# Editing a minibinder against a Chytriomycetaceae 5'-nucleotidase

The target, a 5'-nucleotidase from Chytriomycetaceae or possibly one domain of it: MTDQKPVLAVDMDEVLCGTAQALVNFHNEHYDTKLKVSDFITYHYEDVWGGSRQEAIDKVRKFYASDHFSDRMEPVPGAKEALTLLKSKFDIVIITARQEMVHAETHRFINEKYPGIFKEIHFANHFLTPEEATRLVSKTKGELCAEVGARILIDDSLQHAYDCASKGNQVFLFDHEGAYGWNKLPEDTPLPANITRVHEWSDIVNLLMADK

The starting design, a 64-residue minibinder: MEVSAEELARYVKERSKDPYDAYDVAEKFLPKFSLESLREFLKNPDQPLQLVYYVHEYIKKESR

Backbone model:
Amino acid sequence: MTDQKPVLAVDMDEVLCGTAQALVNFHNEHYDTKLKVSDFITYHYEDVWGGSRQEAIDKVRKFYASDHFSDRMEPVPGAKEALTLLKSKFDIVIITARQEMVHAETHRFINEKYPGIFKEIHFANHFLTPEEATRLVSKTKGELCAEVGARILIDDSLQHAYDCASKGNQVFLFDHEGAYGWNKLPEDTPLPANITRVHEWSDIVNLLMADK
Amino acid sequence: MEVSAEELARYVKERSKDPYDAYDVAEKFLPKFSLESLREFLKNPDQPLQLVYYVHEYIKKESR
Repeated sequence: MTDQKPVLAVDMDEVLCGTAQALVNFHNEHYDTKLKVSDFITYHYEDVWGGSRQEAIDKVRKFYASDHFSDRMEPVPGAKEALTLLKSKFDIVIITARQEMVHAETHRFINEKYPGIFKEIHFANHFLTPEEATRLVSKTKGELCAEVGARILIDDSLQHAYDCASKGNQVFLFDHEGAYGWNKLPEDTPLPANITRVHEWSDIVNLLMADK
Repeated sequence: MEVSAEELARYVKERSKDPYDAYDVAEKFLPKFSLESLREFLKNPDQPLQLVYYVHEYIKKESR
């Protein structure tokens, strides 16, 4: 018996879990800084905390090895409840840029915090080390959406939103409570018509569960 | 100097190793243009969305 439900693709970080706050807490503890999530008006962490891009990548890898990542990560409020409702209409998958070193922890978190909701987890293989690049292929989230048959993506990233939208997909740009400084645009910059900014998971339910 | 969408796209395609580093590559190409030229680039509604993203992020960074 073949399941014919449309596929909904969902990002992991900042959509299902509060990774930015955990990273900030890690950085403040280990590097004696006083950063806030509100300081992150860009996805390029070196522009916030200084240093080179490679140093920022290395810090994120250290964060992944820390208990701030493994033990102190909180789910995004309202996500589980919303996804439970959406599951009646969609097959739901995760599409994430998370590095290979945290694939196992990602599965553990989802099994614990979102049991029975997601059909699969797909990794885009971003931020590859030279060794990983010899055996893994990096893909855009738009390419992964096409491969899994997803025409809808929920993501907090402008980069991934614009990529998916350029391929004709609908994107919900997640901006929880309007607090995600990294995905703001200048006042006069309109979003493409197939990208919709949303501030709560309940907004997504209202938009996707309308029957008529 | 006017910004060529074709040149920017080619520059990024030829030098990027994965989707994440594409902006870092674009960021190396964009400094040769004035912010005024980059804002003029964004006024054309037909620009490819990925290039719009690169130019927009660059302007945001340089305008701080």

The site on the target combines a helical stretch from Leu158 to Ser166 with loops around Ile41 to His44, His126 and Phe127, Thr140, and Trp182 to Pro192. Helical Asp47 and Arg53 also belong to it.

All structures here are generated by modelling, and their effects on binding are predicted rather than measured. The starting design has no well-defined placement on the target and serves as the first working design.

## Round 1: position 49

The edit p.Leu49Phe, in the binder's fourth helix, leaves predicted binding about the same. An aromatic ring replaces a branched aliphatic side chain, but the binder settles into a reliable pose with neither. The working design stays as it is.

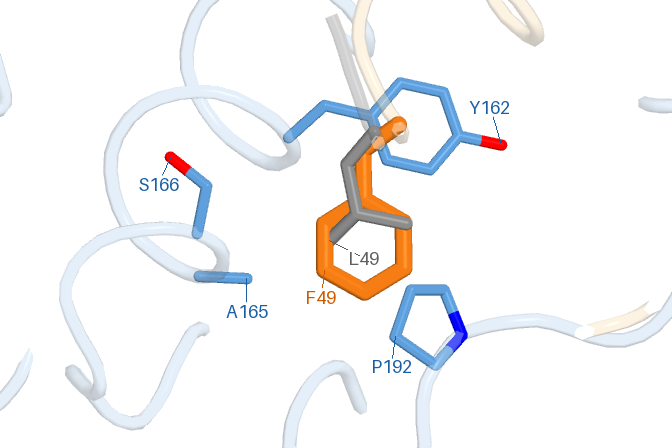
The edit p.Leu49Phe near target Tyr162, Ala165, Ser166 and Pro192, with the old side chain gray, the new one orange and target residues blue. In every panel, a dashed line is a polar contact in that particular model; the description keeps to bonds found in a majority of the models.

## Round 2: position 52

With p.Val52Ala, the binder is predicted to bind about as well as before. The edit trims a nonpolar side chain in the fourth helix to a methyl group. Placement remains uncertain, so no contact can be counted as lost, and Val52 stays.

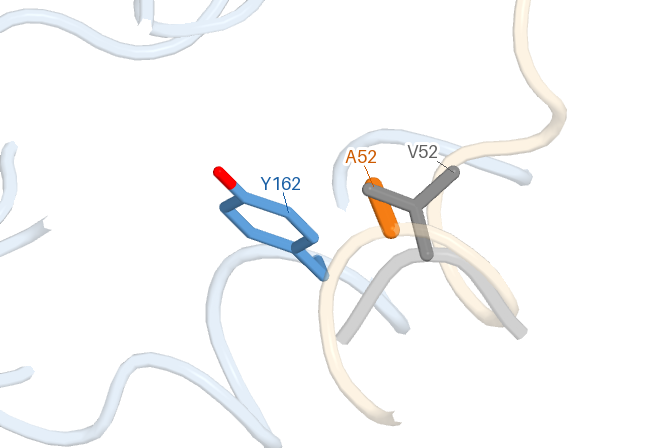
The edit p.Val52Ala beside target Tyr162.

## Round 3: position 53

The variant carrying p.Tyr53Gln is predicted to bind worse and is dropped. Glutamine offers the fourth helix a flexible polar amide in place of a broad ring. Lost packing surface could be the cost, though neither version has a dependable pose to show it.

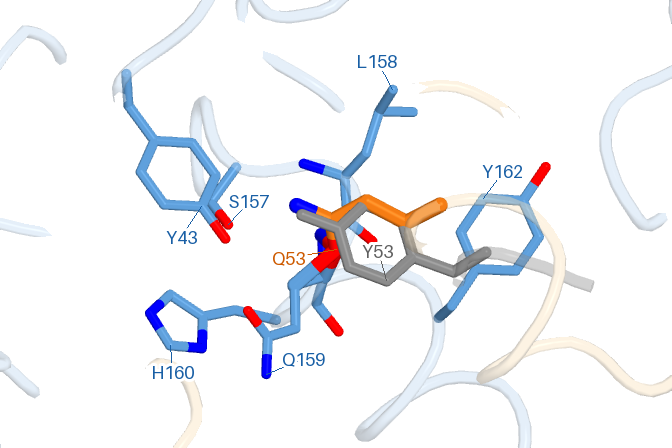
The edit p.Tyr53Gln with target Tyr43, Leu158, Gln159, His160 and Tyr162.

## Round 4: position 20

In the binder's second helix, p.Tyr20Phe makes no appreciable difference to predicted binding. The ring remains and only its hydroxyl goes. With the binder still unsettled, this says little about what the hydroxyl might do in a formed interface. Tyr20 is retained.

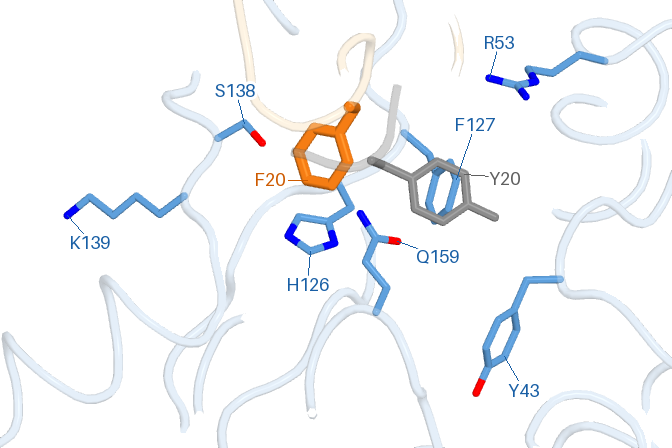
The edit p.Tyr20Phe among target Tyr43, Arg53, His126, Phe127 and Gln159.

## Round 5: positions 24 and 50

Together, p.Asp24Glu and p.Gln50Lys yield a design that is predicted to bind worse. The first lengthens an acidic side chain in the second helix, and the second puts a positive charge on the fourth. No trustworthy contacts exist to explain the decline or assign it to either edit. Both are discarded.

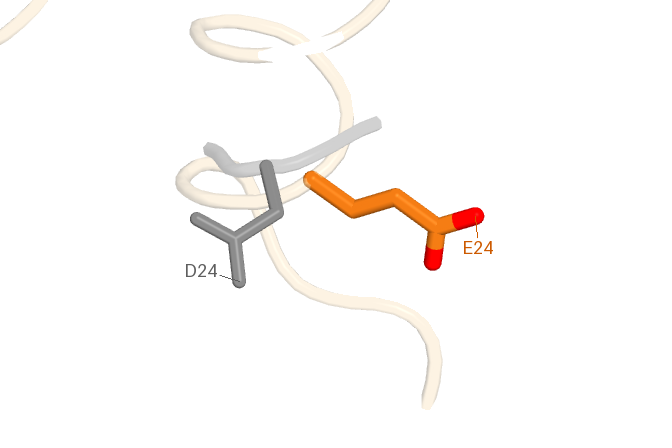
The edit p.Asp24Glu, with the old binder laid onto the new pose and no target residue close enough to draw.

## Round 6: positions 19 and 60

Combining p.Pro19Ile with p.Lys60Thr, the binder is again predicted to bind worse. The loop before the second helix loses proline's backbone constraint, while the fourth helix trades a long cation for a short, branched residue less suited to helices. Either might matter, but the pose is unresolved before and after. Neither edit is kept.

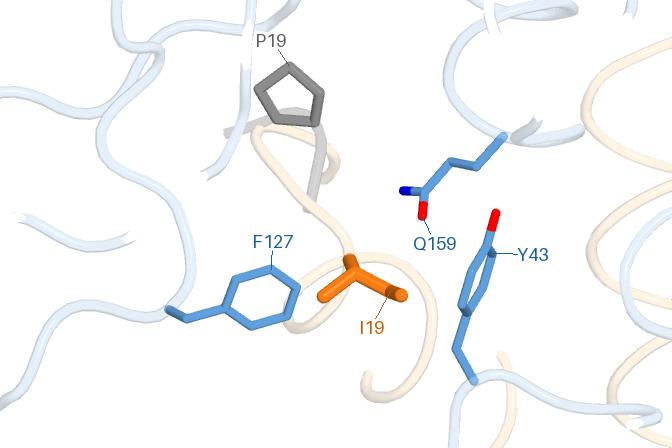
The edit p.Pro19Ile near target Tyr43, Phe127 and Gln159, with the old binder laid onto the new pose.

## Round 7: position 23

Predicted binding is essentially unchanged by p.Tyr23Asn. Swapping this second-helix ring for a small amide does not give the binder a defined position, and there are no firm contacts to compare. The working design keeps Tyr23.

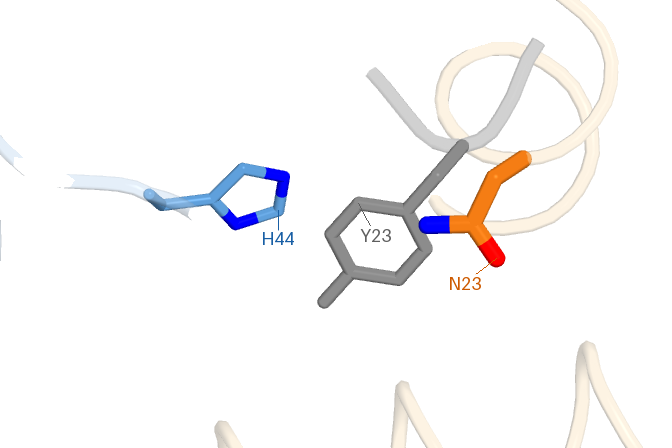
The edit p.Tyr23Asn beside target His44.

## Round 8: position 56

The edit p.His56Tyr leaves predicted binding roughly where it was. A larger ring replaces the imidazole on the fourth helix, yet the binder's placement is as uncertain as before. His56 remains.

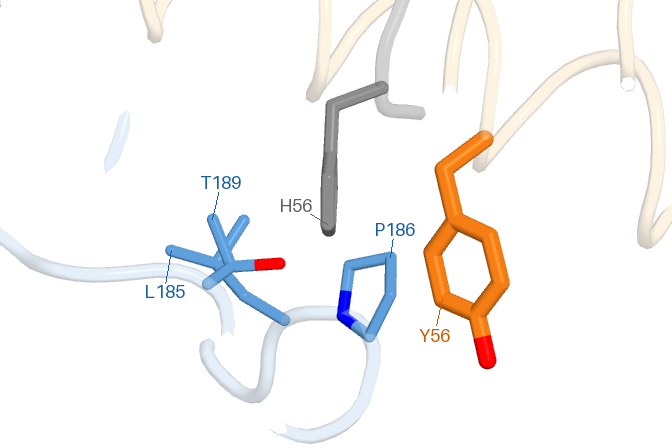
The edit p.His56Tyr near target Leu185, Pro186 and Thr189.

## Round 9: position 50

With p.Gln50Met, the design is predicted to bind better. Where the glutamine version had no reliable pose, Met50 now packs against target Tyr162 and Asp163. Methionine has a similar reach to glutamine but ends in a nonpolar thioether, which probably lies more comfortably against the tyrosine and sheds water more cheaply. That reading is compatible with the poorer result for lysine in round 5, although a second edit was present there.

This becomes the working design, and its pose lets other binder residues be read in context.

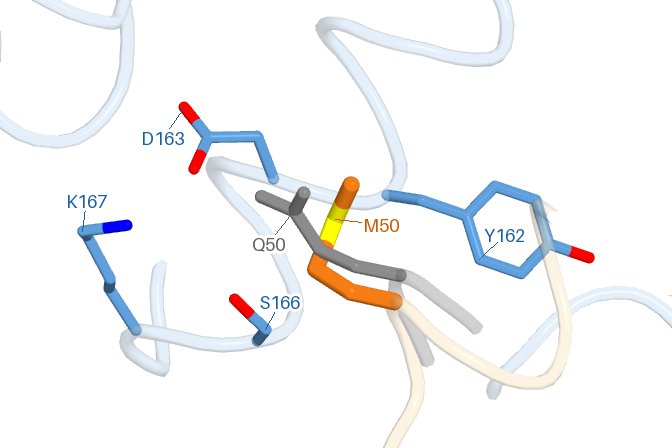
The edit p.Gln50Met with target Tyr162, Asp163, Ser166 and Lys167.

## Round 10: position 49

After p.Leu49Arg, the binder is predicted to bind far worse. In the working design, Leu49 rests on target Ala165, Ser166 and Pro192; with arginine, the binder no longer holds a clear pose. This small, uncharged patch presumably cannot compensate for burying a charged guanidinium group. Phenylalanine's neutral result in round 1 fits a preference for nonpolar residues, though it came before the binder had settled. Leu49 stays.

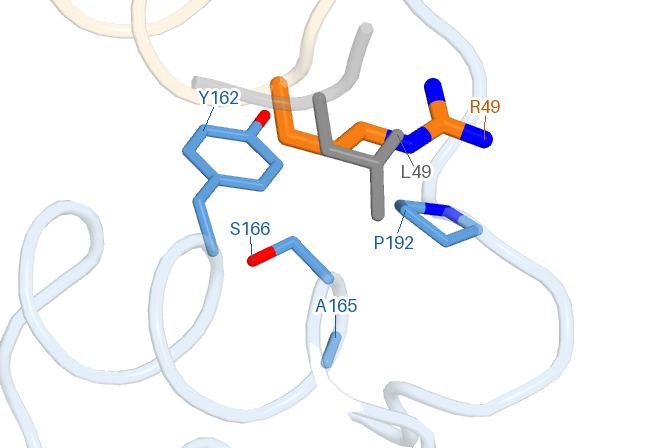
The edit p.Leu49Arg with target Tyr162, Ala165, Ser166 and Pro192.

## Round 11: positions 19 and 20

The pair p.Pro19Gly and p.Tyr20Phe is predicted to bind worse. Binder Pro19 had packed against target Thr140, and Tyr20 against target His126, but the variant has no dependable placement. Glycine removes proline's packing surface and loosens the loop, while phenylalanine gives up a hydrogen-bonding group. The neutral result of p.Tyr20Phe in round 4 came from an unsettled design, so it cannot pin the loss on glycine. Both edits are set aside.

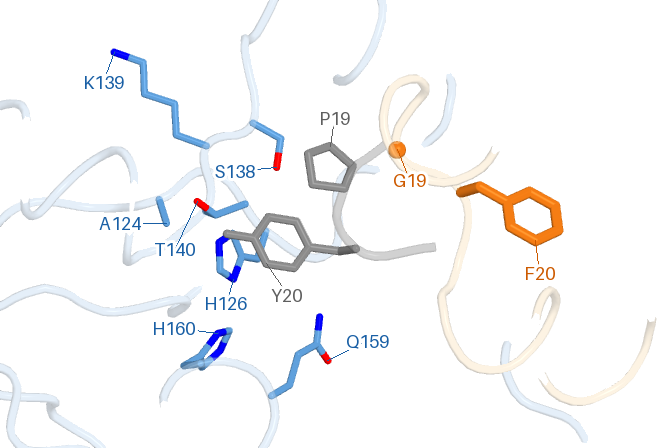
The edits p.Pro19Gly and p.Tyr20Phe near target His126, Thr140, Gln159 and His160, with the variant laid onto the earlier design's pose.

## Round 12: positions 53 and 60

A design with p.Tyr53Phe and p.Lys60Gln is predicted to bind worse. Beforehand, binder Tyr53 lies against target Leu158, Gln159 and Tyr162, and binder Lys60 hydrogen-bonds to the backbone of target Ile41, Trp182 and Lys184. Afterwards the pose is uncertain.

Lysine's long reach and charged tip suit backbone carbonyls, which a shorter, neutral glutamine may engage less well. The missing tyrosine hydroxyl could also contribute, and the two effects cannot be separated. The working design is unchanged.

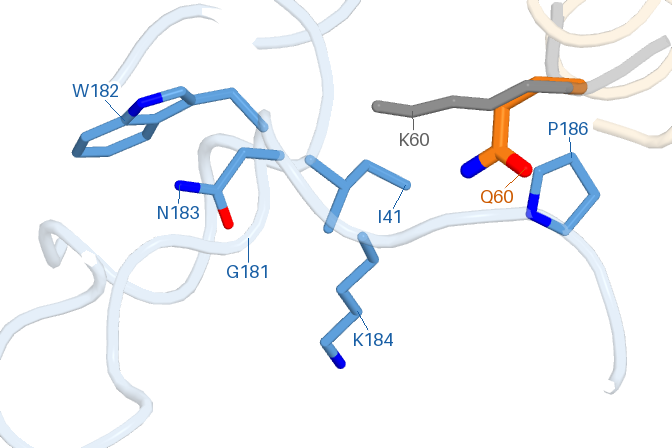
The edit p.Lys60Gln with target Ile41, Trp182, Lys184 and Pro186.

## Round 13: position 20

On its own, p.Tyr20Lys is predicted to bind worse and is not adopted. The binder gives up the ring that packed on target His126, and its pose becomes unreliable. A flexible, charged chain is probably a poor substitute for a flat surface against the imidazole, a reading consistent with ring-preserving phenylalanine being tolerated in round 4.

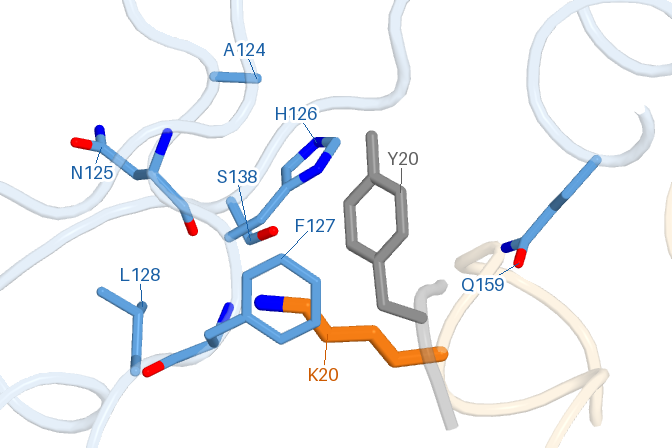
The edit p.Tyr20Lys near target His126, Phe127 and Gln159, with the variant laid onto the earlier design's pose.

## Round 14: positions 23 and 42

The design combining p.Tyr23Glu and p.Leu42Ala is predicted to bind far better. Binder Tyr23 only packed against target His44, whereas Glu23 both packs against it and forms a hydrogen bond. A carboxylate is a good partner for a histidine NH. Asparagine, which changed little in the unsettled design of round 7, is shorter and uncharged.

Position 42, in the binder's third helix, makes no lasting target contact as leucine or alanine, but could influence how the helices sit together. Elsewhere, binder His56 gains packing on target Tyr162, and binder Lys60 loses its bond to the target's Ile41 backbone. Neither edit is tested alone, so the gain belongs to the pair. Both enter the working design.

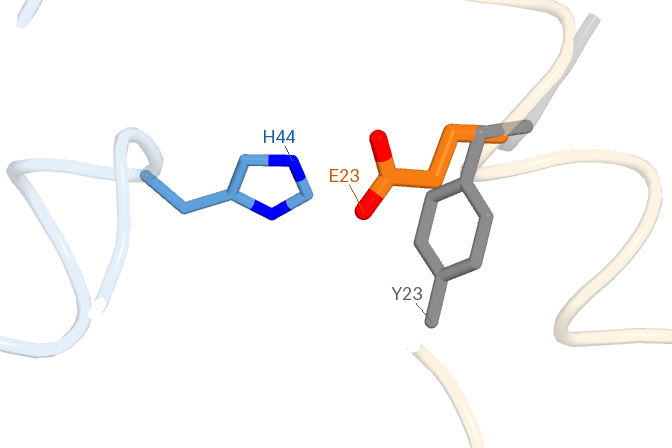
The edit p.Tyr23Glu beside target His44.

## Round 15: position 56

With p.His56Met, the binder is predicted to bind far better than the working design. His56 packed against target Tyr162, Pro186 and Thr189; Met56 keeps those partners and also reaches target Leu185. Binder Lys43 additionally comes to rest against target Asp188.

A flexible, nonpolar chain probably moulds to this largely hydrophobic patch better than a rigid, polar ring. Tyrosine's failure to help in round 8 fits that view, with the caveat that the binder then lacked a defined pose. The edit is carried forward.

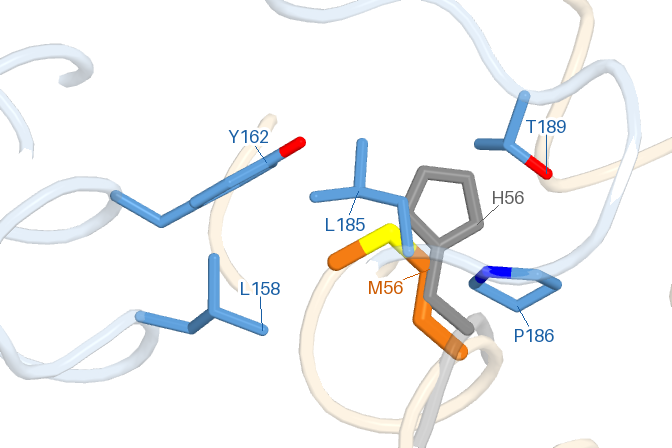
The edit p.His56Met with target Leu158, Tyr162, Leu185, Pro186 and Thr189.

## The resulting design

The best design overall carries p.Tyr23Glu, p.Leu42Ala, p.Gln50Met and p.His56Met. It is predicted to bind far better than the start, with a confidently modelled interface.

Its sequence: MEVSAEELARYVKERSKDPYDAEDVAEKFLPKFSLESLREFAKNPDQPLMLVYYVMEYIKKESR

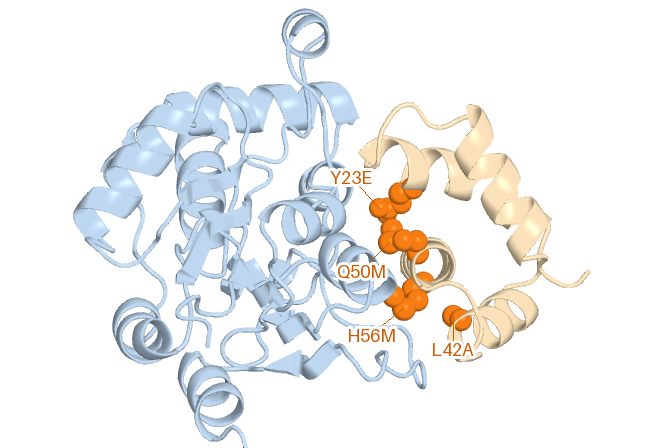
The whole final complex, with the target pale blue, the binder pale orange and side chains that differ from the start as orange spheres.

## What this target wants from a binder

The predictions favor a largely nonpolar face on the binder's fourth helix. Met50, Tyr53 and Met56 gather around target Tyr162, Leu49 covers target Ala165, Ser166 and Pro192, and Met56 and Ile59 meet target Pro186. Flexible, nonpolar side chains at 50 and 56 have the clearest support, since each improves predicted binding as a single edit. A long donor such as lysine appears to suit position 60, where it bonds to the backbone of target Trp182 and Lys184.

Around the second helix, the model favors rings and polar partners. Binder Pro19 packs on target Thr140, and its backbone bonds to target Gln159. Binder Tyr20 hydrogen-bonds to target His126 and His160 while packing against them, Phe127 and Gln159. Binder Glu23 supplies an acceptor for target His44, though its benefit is seen only alongside Ala42. Salt bridges join binder Asp24 to target Arg53 and binder Arg64 to target Asp47, but neither is tested in isolation.

The predictions argue most strongly against arginine at binder position 49, and also against lysine at 20 and glutamine at 53. Replacing Pro19 or Lys60 deserves caution: every such variant is predicted to bind worse, although each carries a second edit.